Fitting a minibinder to a helix-turn-helix protein

The binder covers a patch of helices and adjoining loops on its target, a helix-turn-helix protein from Selenomonadaceae. This surface is largely polar, with arginines, serines, a threonine and glutamine interspersed with aromatic and aliphatic side chains. The binder, an 88-residue minibinder, meets it mainly with a set of beta strands.

Target sequence: MANPYYQARLHAAERDTAFESRVSAGAMVGISSTRLYQIERGLQEPHRDELLIMAEVYEAPELLRYYCDMMCPVGRRLRELEEKRPLRE

Starting binder sequence: GLRRPEPLEIDLGDGMSLDLERDGKSLGIYFQADNRAVAIQTKASERAVRRFARHIAAIATRFSAEELRRRVVAAARQRFPDAKIEVD

Backbone model:
């Protein structure tokens, strides 16, 4: 459904129209418009440094959580452990 | 704020696709094949861009990904003299 990188750019565009275009948004995050298109379509994944820059420039810390929860094996394992031992009071 | 139609995704077969979407104040056309993309931005009308897309879709099954990519670029240059074209 909604790609998190695409949604983060769209939310950033509500604050700054420079993010409405992949060319100008890409210039701000250091990613070509073709690669940004591929990332937003789920055809490629951003490198870790690109992810950090996107999260900062788009003001979208949810991208960091997405990576930790869904793409990182350590993060996935931590979620599994938390589900088995939920916090108490 | 951002106001645009939903992206239109056209499956060309053989792992190729052609996407049409609003791209800032321009319309974006993205051809994707073999992990490579062509990005075209034009201020042409939506009708002209859709006509271009129908043309590419009509010929897509007759060419390899490499040949279709060249034809997409050539046709875009001919039909949209204002277009910015990026190839990777």
């Amino acid at each position: 459904m909604a790609n998190p990188y695409y949604q983060a750019r769209l939310h950033a565009a509500e604050r700054d129209t420079a993010f409405e275009s992949r060319v100008s948004a890409g210039a701000m995050v250091g990613i070509s418009s073709t690669r940004l298109y591929q990332i937003e379509r789920g055809l490629q994944e951003p490198h870790r440094d690109e992810l950090l820059i996107m999260a900062e420039v788009y003001e979208a810390p949810e991208l960091l959580r997405y990576y930790c929860d869904m793409m990182c094996p350590v993060g996935r394992r931590l979620r599994e452990l938390e589900e088995k031992r939920p916090l108490r009071e | 704020g951002l106001r645009r139609p939903e992206p239109l995704e056209i499956d060309l077969g053989d792992g190729m696709s052609l996407d049409l979407e609003r791209d800032g104040k321009s319309l974006g056309i993205y051809f994707q094949a073999d992990n490579r993309a062509v990005a075209i931005q034009t201020k042409a009308s939506e009708r002209a861009v859709r006509r271009f897309a129908r043309h590419i879709a009509a010929i897509a099954t007759r060419f390899s990904a490499e040949e279709l990519r060249r034809r997409v670029v050539a046709a875009a240059r001919q039909r949209f003299p204002d277009a910015k074209i990026e190839v990777d």

At the outset, binder residues E21, D23, G24, Y30 and Q41 face the target segment from E20 to V23. Binder residues D19, Q32, N35, A37, A39, E86 and D88 lie along the target stretch from S32 to L43, which Y30 also reaches. Every structure and binding effect here is computed from modelled interfaces, and none is measured. Each design is made from and compared with the current lead, which at first is the starting sequence.

What consequence does G to H at position 24 of the binder have for binding? Predicted binding becomes much weaker. G24 sits in a loop, where its backbone hydrogen-bonds to the backbone of target E20, and with histidine there the binder cannot be placed reliably. The loop may need the small size or backbone freedom of glycine. The starting sequence remains the current lead.

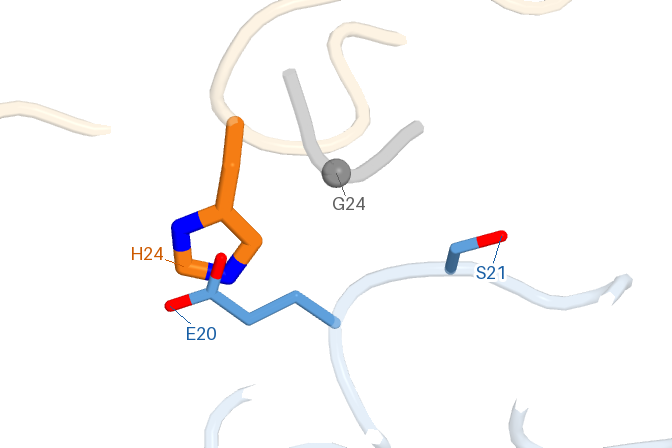
G to H at position 24, laid onto the earlier design's pose, with the old residue in gray, the new side chain in orange and target E20 and S21 in blue. Throughout, dashed lines are the polar contacts of just the one model drawn; the text counts only contacts that most of the models share.

Is binding preserved, improved or reduced following D to Y at position 23? It is predicted to be reduced. D23, in the binder's second strand, rests against target S21 and hydrogen-bonds to the backbone of target R22. The tyrosine design has an uncertain position on the target, so its contacts are unknown, but a large neutral ring is plausibly a poor replacement for a compact carboxylate beside an arginine. The substitution is dropped.

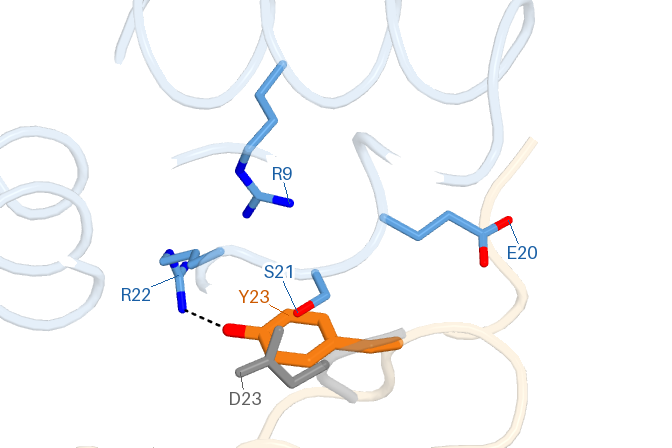
D to Y at position 23, with target R9, E20, S21 and R22.

Does D to K at position 23 compromise binding relative to the current lead? Yes, predicted binding suffers severely. No dependable arrangement emerges to show what replaces the aspartate's contacts with target S21 and R22. Lysine reverses the charge next to that arginine, and repulsion would account for a larger loss than with neutral tyrosine. D23 stays.

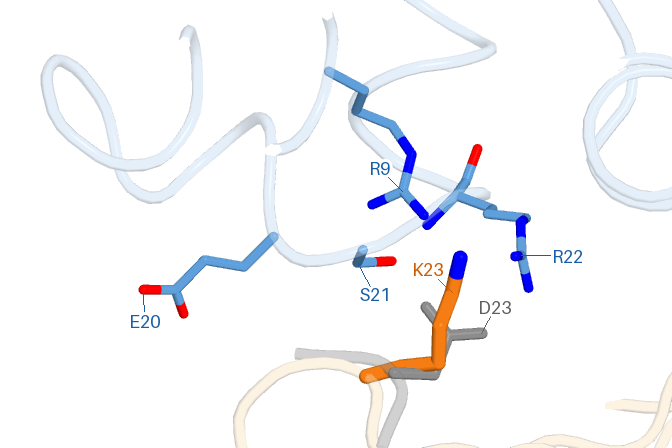
D to K at position 23, laid onto the earlier design's pose, near target R9, E20, S21 and R22.

Do R to V at position 4 and D to N at position 88 together give a gain in affinity? Yes, predicted affinity improves greatly. Both positions lie in binder loops. R4 has no consistent partner, whereas V4 makes a hydrophobic contact with target L10. N88 keeps the aspartate's contact with target T34 and adds hydrogen bonds to T34 and Q38, while binder A37 loses touch with target Y37. An amide can donate as well as accept hydrogen bonds, which may suit these neutral polar partners, but the gain cannot be assigned to either substitution alone. Both are carried forward in the new lead.

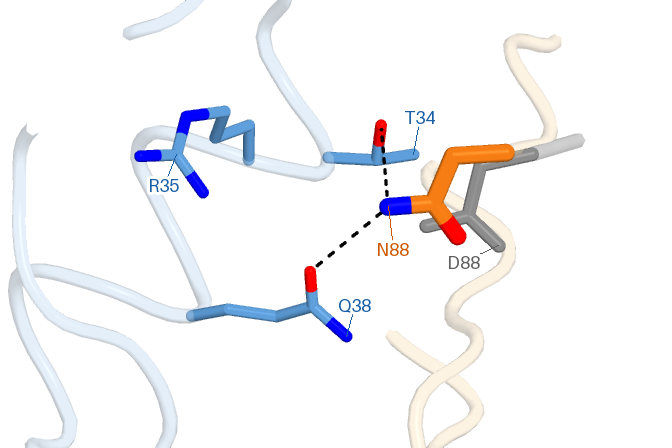
D to N at position 88, with target T34, R35 and Q38.

True or false: Q to I at position 32, combined with N to S at position 35, would favor binding? False; the pair is expected to disfavor it strongly. Q32, in the binder's third strand, hydrogen-bonds to target Q38 and lies against target L43, while binder N35 bonds to the same Q38 through its loop backbone. The altered complex is too uncertain to interpret. Isoleucine has no polar side chain to offer and serine might reshape the loop, so either could be responsible. Neither is kept.

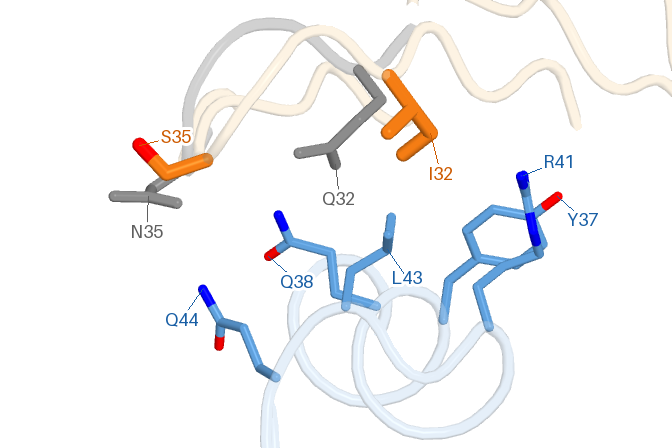
Q to I at position 32 and N to S at position 35, with target Y37, Q38, R41, L43 and Q44.

What does Q to D at position 32 do to binding? Modelled binding becomes much weaker, and the binder has no trustworthy placement. Aspartate is polar, but it is shorter than glutamine, charged and unable to donate a side-chain hydrogen bond. It probably cannot reproduce glutamine's reach to target Q38 and L43. The current lead is unchanged.

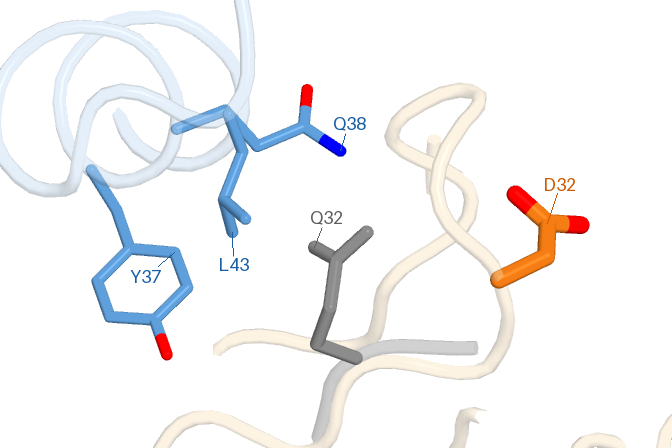
Q to D at position 32, laid onto the earlier design's pose, beside target Y37, Q38 and L43.

Is binding preserved, improved or reduced following D to S at position 23 and E to S at position 86? It is sharply reduced in the prediction. S23 only grazes target E20, S21 and R22, without the aspartate's hydrogen bond to the R22 backbone. In the binder's fifth strand, E86 lies against target S32, S33 and T34, bonding to the S33 side chain and the backbone of S33 and T34, whereas S86 hardly reaches them. Binder N88 also loses its bond to target T34, although binder A39 gains contact with target S33.

A carboxylate suits the exposed backbone NH groups at the start of a helix, and both acids appear to occupy such sites. Serine is probably too short to take over, though the loss cannot be divided between the two positions. Both acids are retained.

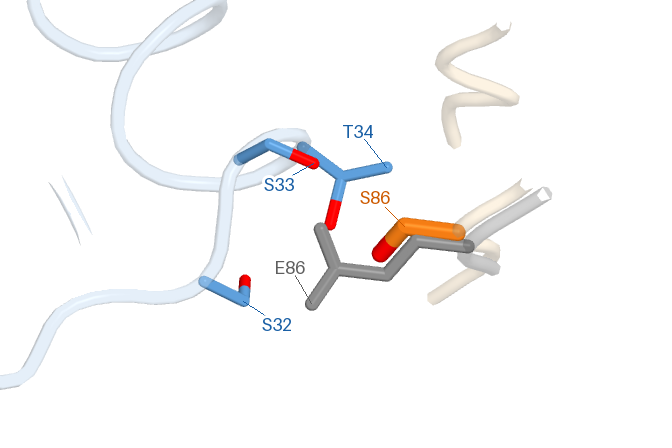
E to S at position 86, with target S32, S33 and T34.

Does K to R at position 84 compromise binding? No, it is a predicted improvement. This fifth-strand residue leans on target V23 whether it is lysine or arginine, so its own contacts do not explain the gain. Nearby, binder E86 acquires hydrogen bonds to the side chains of target S32 and T34, which suggests an indirect benefit. R84 joins V4 and N88 in the current lead.

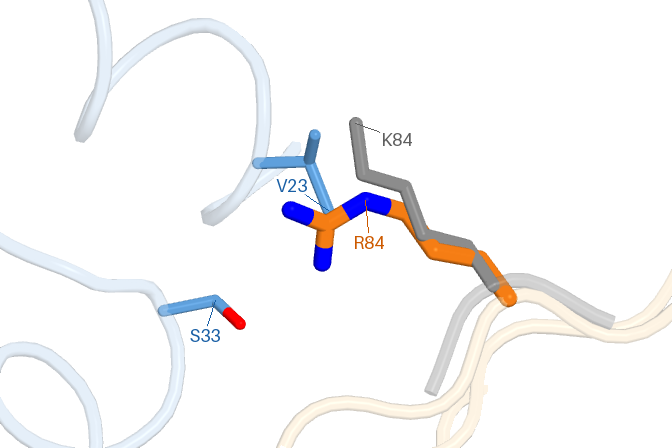
K to R at position 84, with target V23 and S33.

Is E to V at position 21 a gain-of-affinity substitution? No, computed affinity falls steeply. E21, in the binder's second strand, forms a salt bridge with target R22, and the valine design yields no convincing complex. Valine generally suits a strand, but it has neither the charge nor the length to pair with the arginine, which is the likely cost. E21 is kept.

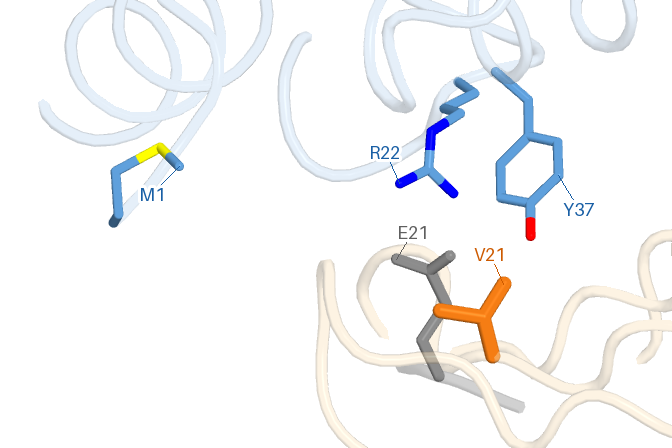
E to V at position 21, with target M1, R22 and Y37.

True or false: relative to the current lead, Y to I at position 30 would favor binding? False; binding is predicted to be far weaker. From the third strand, binder Y30 lies against target R22 and Y37 and hydrogen-bonds to R22, spanning two target helices. With isoleucine, the binder's placement becomes doubtful. A broad ring with a polar tip seems to fill this site in a way that a shorter aliphatic group cannot. Tyrosine stays.

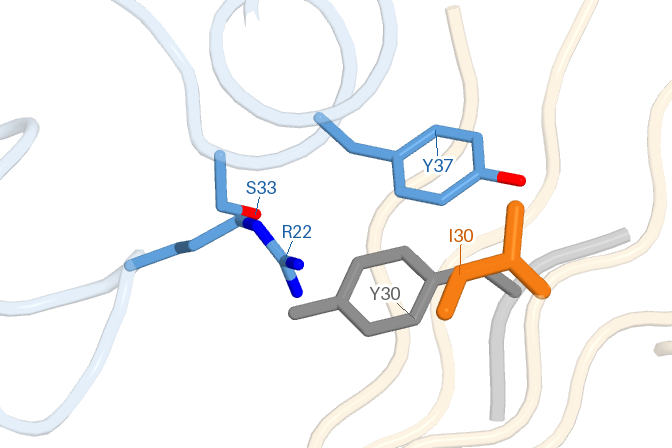
Y to I at position 30, with target R22, S33 and Y37.

What consequence does Q to W at position 32 have? Predicted binding becomes weaker. Like glutamine, tryptophan touches target Q38 and L43, but the hydrogen bond to Q38 disappears, while binder N35 gains one to target Q44. The retained packing may explain why tryptophan costs less than aspartate, and the missing bond why it still trails glutamine. The current lead keeps Q32.

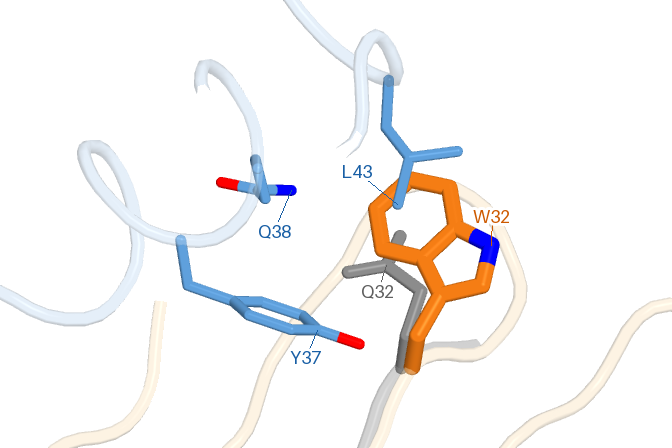
Q to W at position 32, with target Y37, Q38 and L43.

Is binding preserved, improved or reduced following S to T at position 17? It is predicted to be roughly preserved. Either residue at this second-strand position just brushes target Y37 and R41, so the extra methyl group presumably has little to engage or disturb. The substitution is not carried forward.

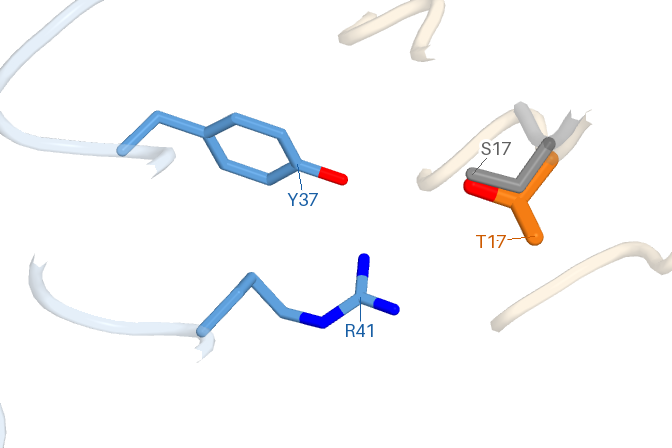
S to T at position 17, with target Y37 and R41.

Does D to E at position 23 compromise binding relative to the current lead? No, modelled binding improves. Glutamate keeps the hydrogen bond to the backbone of target R22, and now also lies against that arginine and forms a salt bridge with it. It touches target S21, though without the hydrogen bond that aspartate makes there in the current lead. Binder E21 gains a salt bridge with target R9, along with packing and a hydrogen bond to target Y6. In exchange, binder G24 loses its backbone bond to target E20, and binder E86 its bond to the side chain of target T34.

Taken with the tyrosine and lysine designs, this suggests that position 23 favors a negative charge, and that an extra methylene brings the charge within reach of the arginine. E23 becomes part of the current lead.

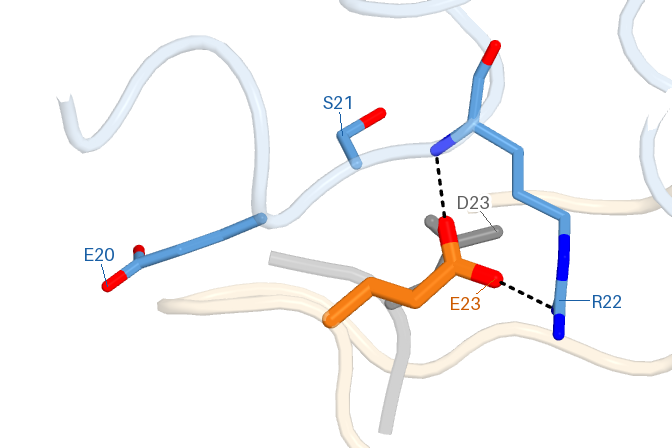
D to E at position 23, with target E20, S21 and R22.

Is N to F at position 88 a gain-of-affinity substitution? No, it greatly reduces predicted affinity. Phenylalanine still touches target T34 but cannot make asparagine's hydrogen bonds to T34 and Q38. Binder N35 loses its backbone bond to Q38 and binder A37 loses contact with both target residues, although binder E86 regains its bond to T34. The bulky ring seems to unsettle its neighbors as well as removing polar contacts. N88 stays.

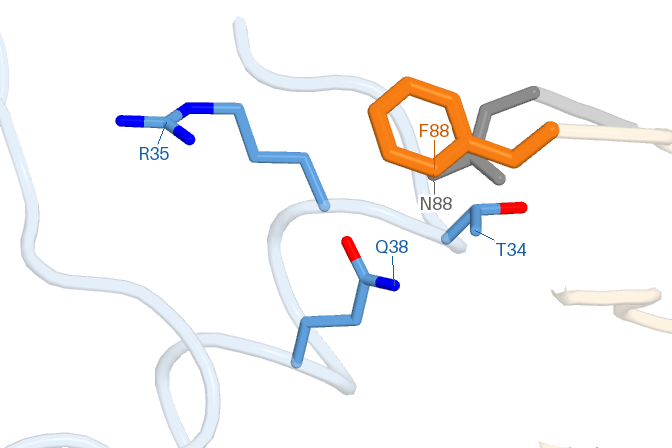
N to F at position 88, with target T34, R35 and Q38.

True or false: P to M at position 5, together with G to H at position 24, would favor binding? False; the prediction is much poorer. In the current lead, these loop residues only skim the target, P5 at Y6 and G24 at E20. M5 finds no lasting contact, while H24 meets target T17 and E20 and hydrogen-bonds to E20. Binder E86 regains its bond to target T34, but binder E21 stops packing against target Y6 and binder E23 loses its bond to the backbone of target R22.

The histidine's new contacts may come at the expense of more useful ones nearby. Its poor result alone in the starting sequence makes it the likelier cause, although removing proline may contribute. Both substitutions are dropped.

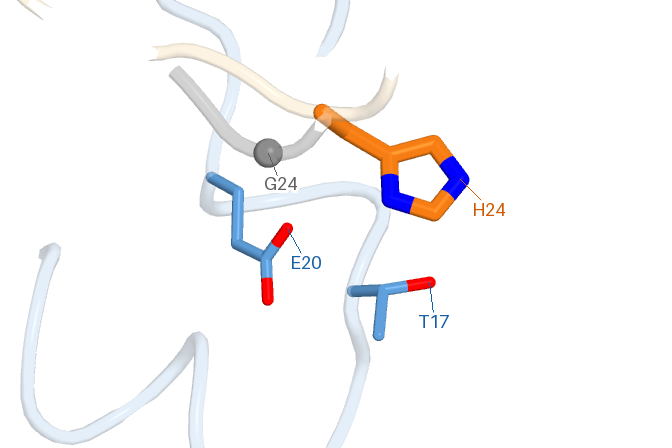
G to H at position 24, with target T17 and E20.

What consequence does A to K at position 37 have for binding? Computed binding becomes much weaker. This fourth-strand residue sits against target T34 and Q38 as either alanine or lysine. The losses appear farther away: binder E21 gives up its packing with target Y6 and its salt bridge with target R9, and binder E23 parts from target S21. A long, charged side chain in a space suited to a methyl group may shift the whole binder, though the local contacts do not establish this. A37 is retained.

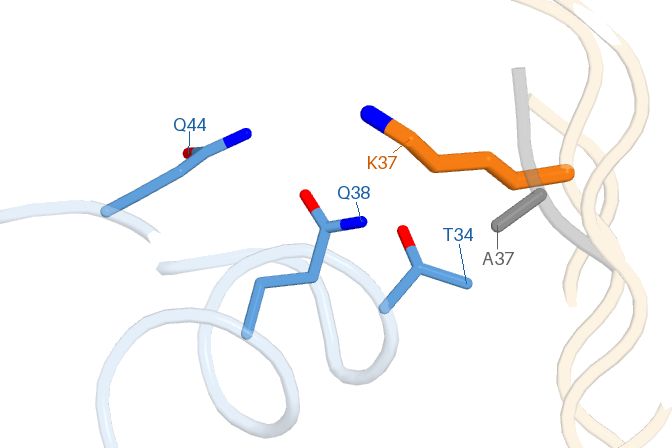
A to K at position 37, with the old binder laid onto the new pose, near target T34, Q38 and Q44.

The best design overall carries R to V at position 4, D to E at position 23, K to R at position 84 and D to N at position 88. It is predicted to bind far better than the starting sequence, and its interface is modelled with confidence.

Final binder sequence: GLRVPEPLEIDLGDGMSLDLEREGKSLGIYFQADNRAVAIQTKASERAVRRFARHIAAIATRFSAEELRRRVVAAARQRFPDARIEVN

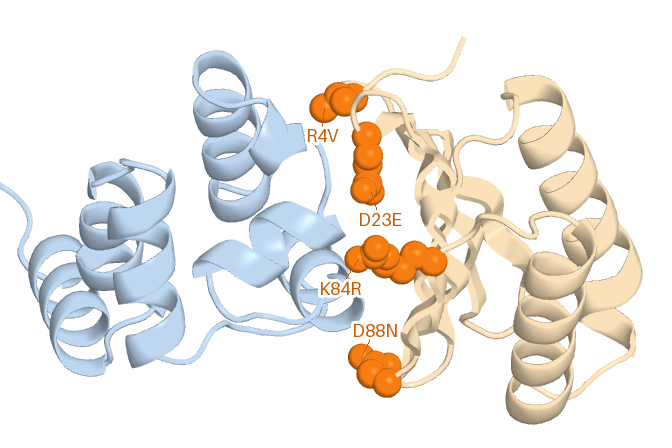
The whole final complex, with the target in pale blue, the binder in pale orange and the side chains that differ from the start as orange spheres.

Against this target, the predictions favor acidic side chains around R22, with glutamate at binder positions 21 and 23, and tyrosine at position 30 to span target R22 and Y37. Along the target's S32 to Q38 stretch, they favor polar groups of suitable reach, namely glutamine at binder position 32 and asparagine at 88, with a small alanine at 37. Arginine is preferred to lysine at 84. Glutamate at 86 and a hydrophobic valine at 4 also belong to the favored pattern, though their support comes only from paired substitutions. Binder D19, A39 and Q41 contact the target too, but their preferences are untested.

The predictions disfavor removing or reversing the negative charges near target R22, replacing the loop glycine at 24 with bulky histidine, putting lysine at 37, and trading the hydrogen-bonding side chains at 30, 32 or 88 for hydrophobic ones. On this polar surface, the favored side chains match their partners in charge, length and hydrogen bonding, and added bulk does not make up for a poor match.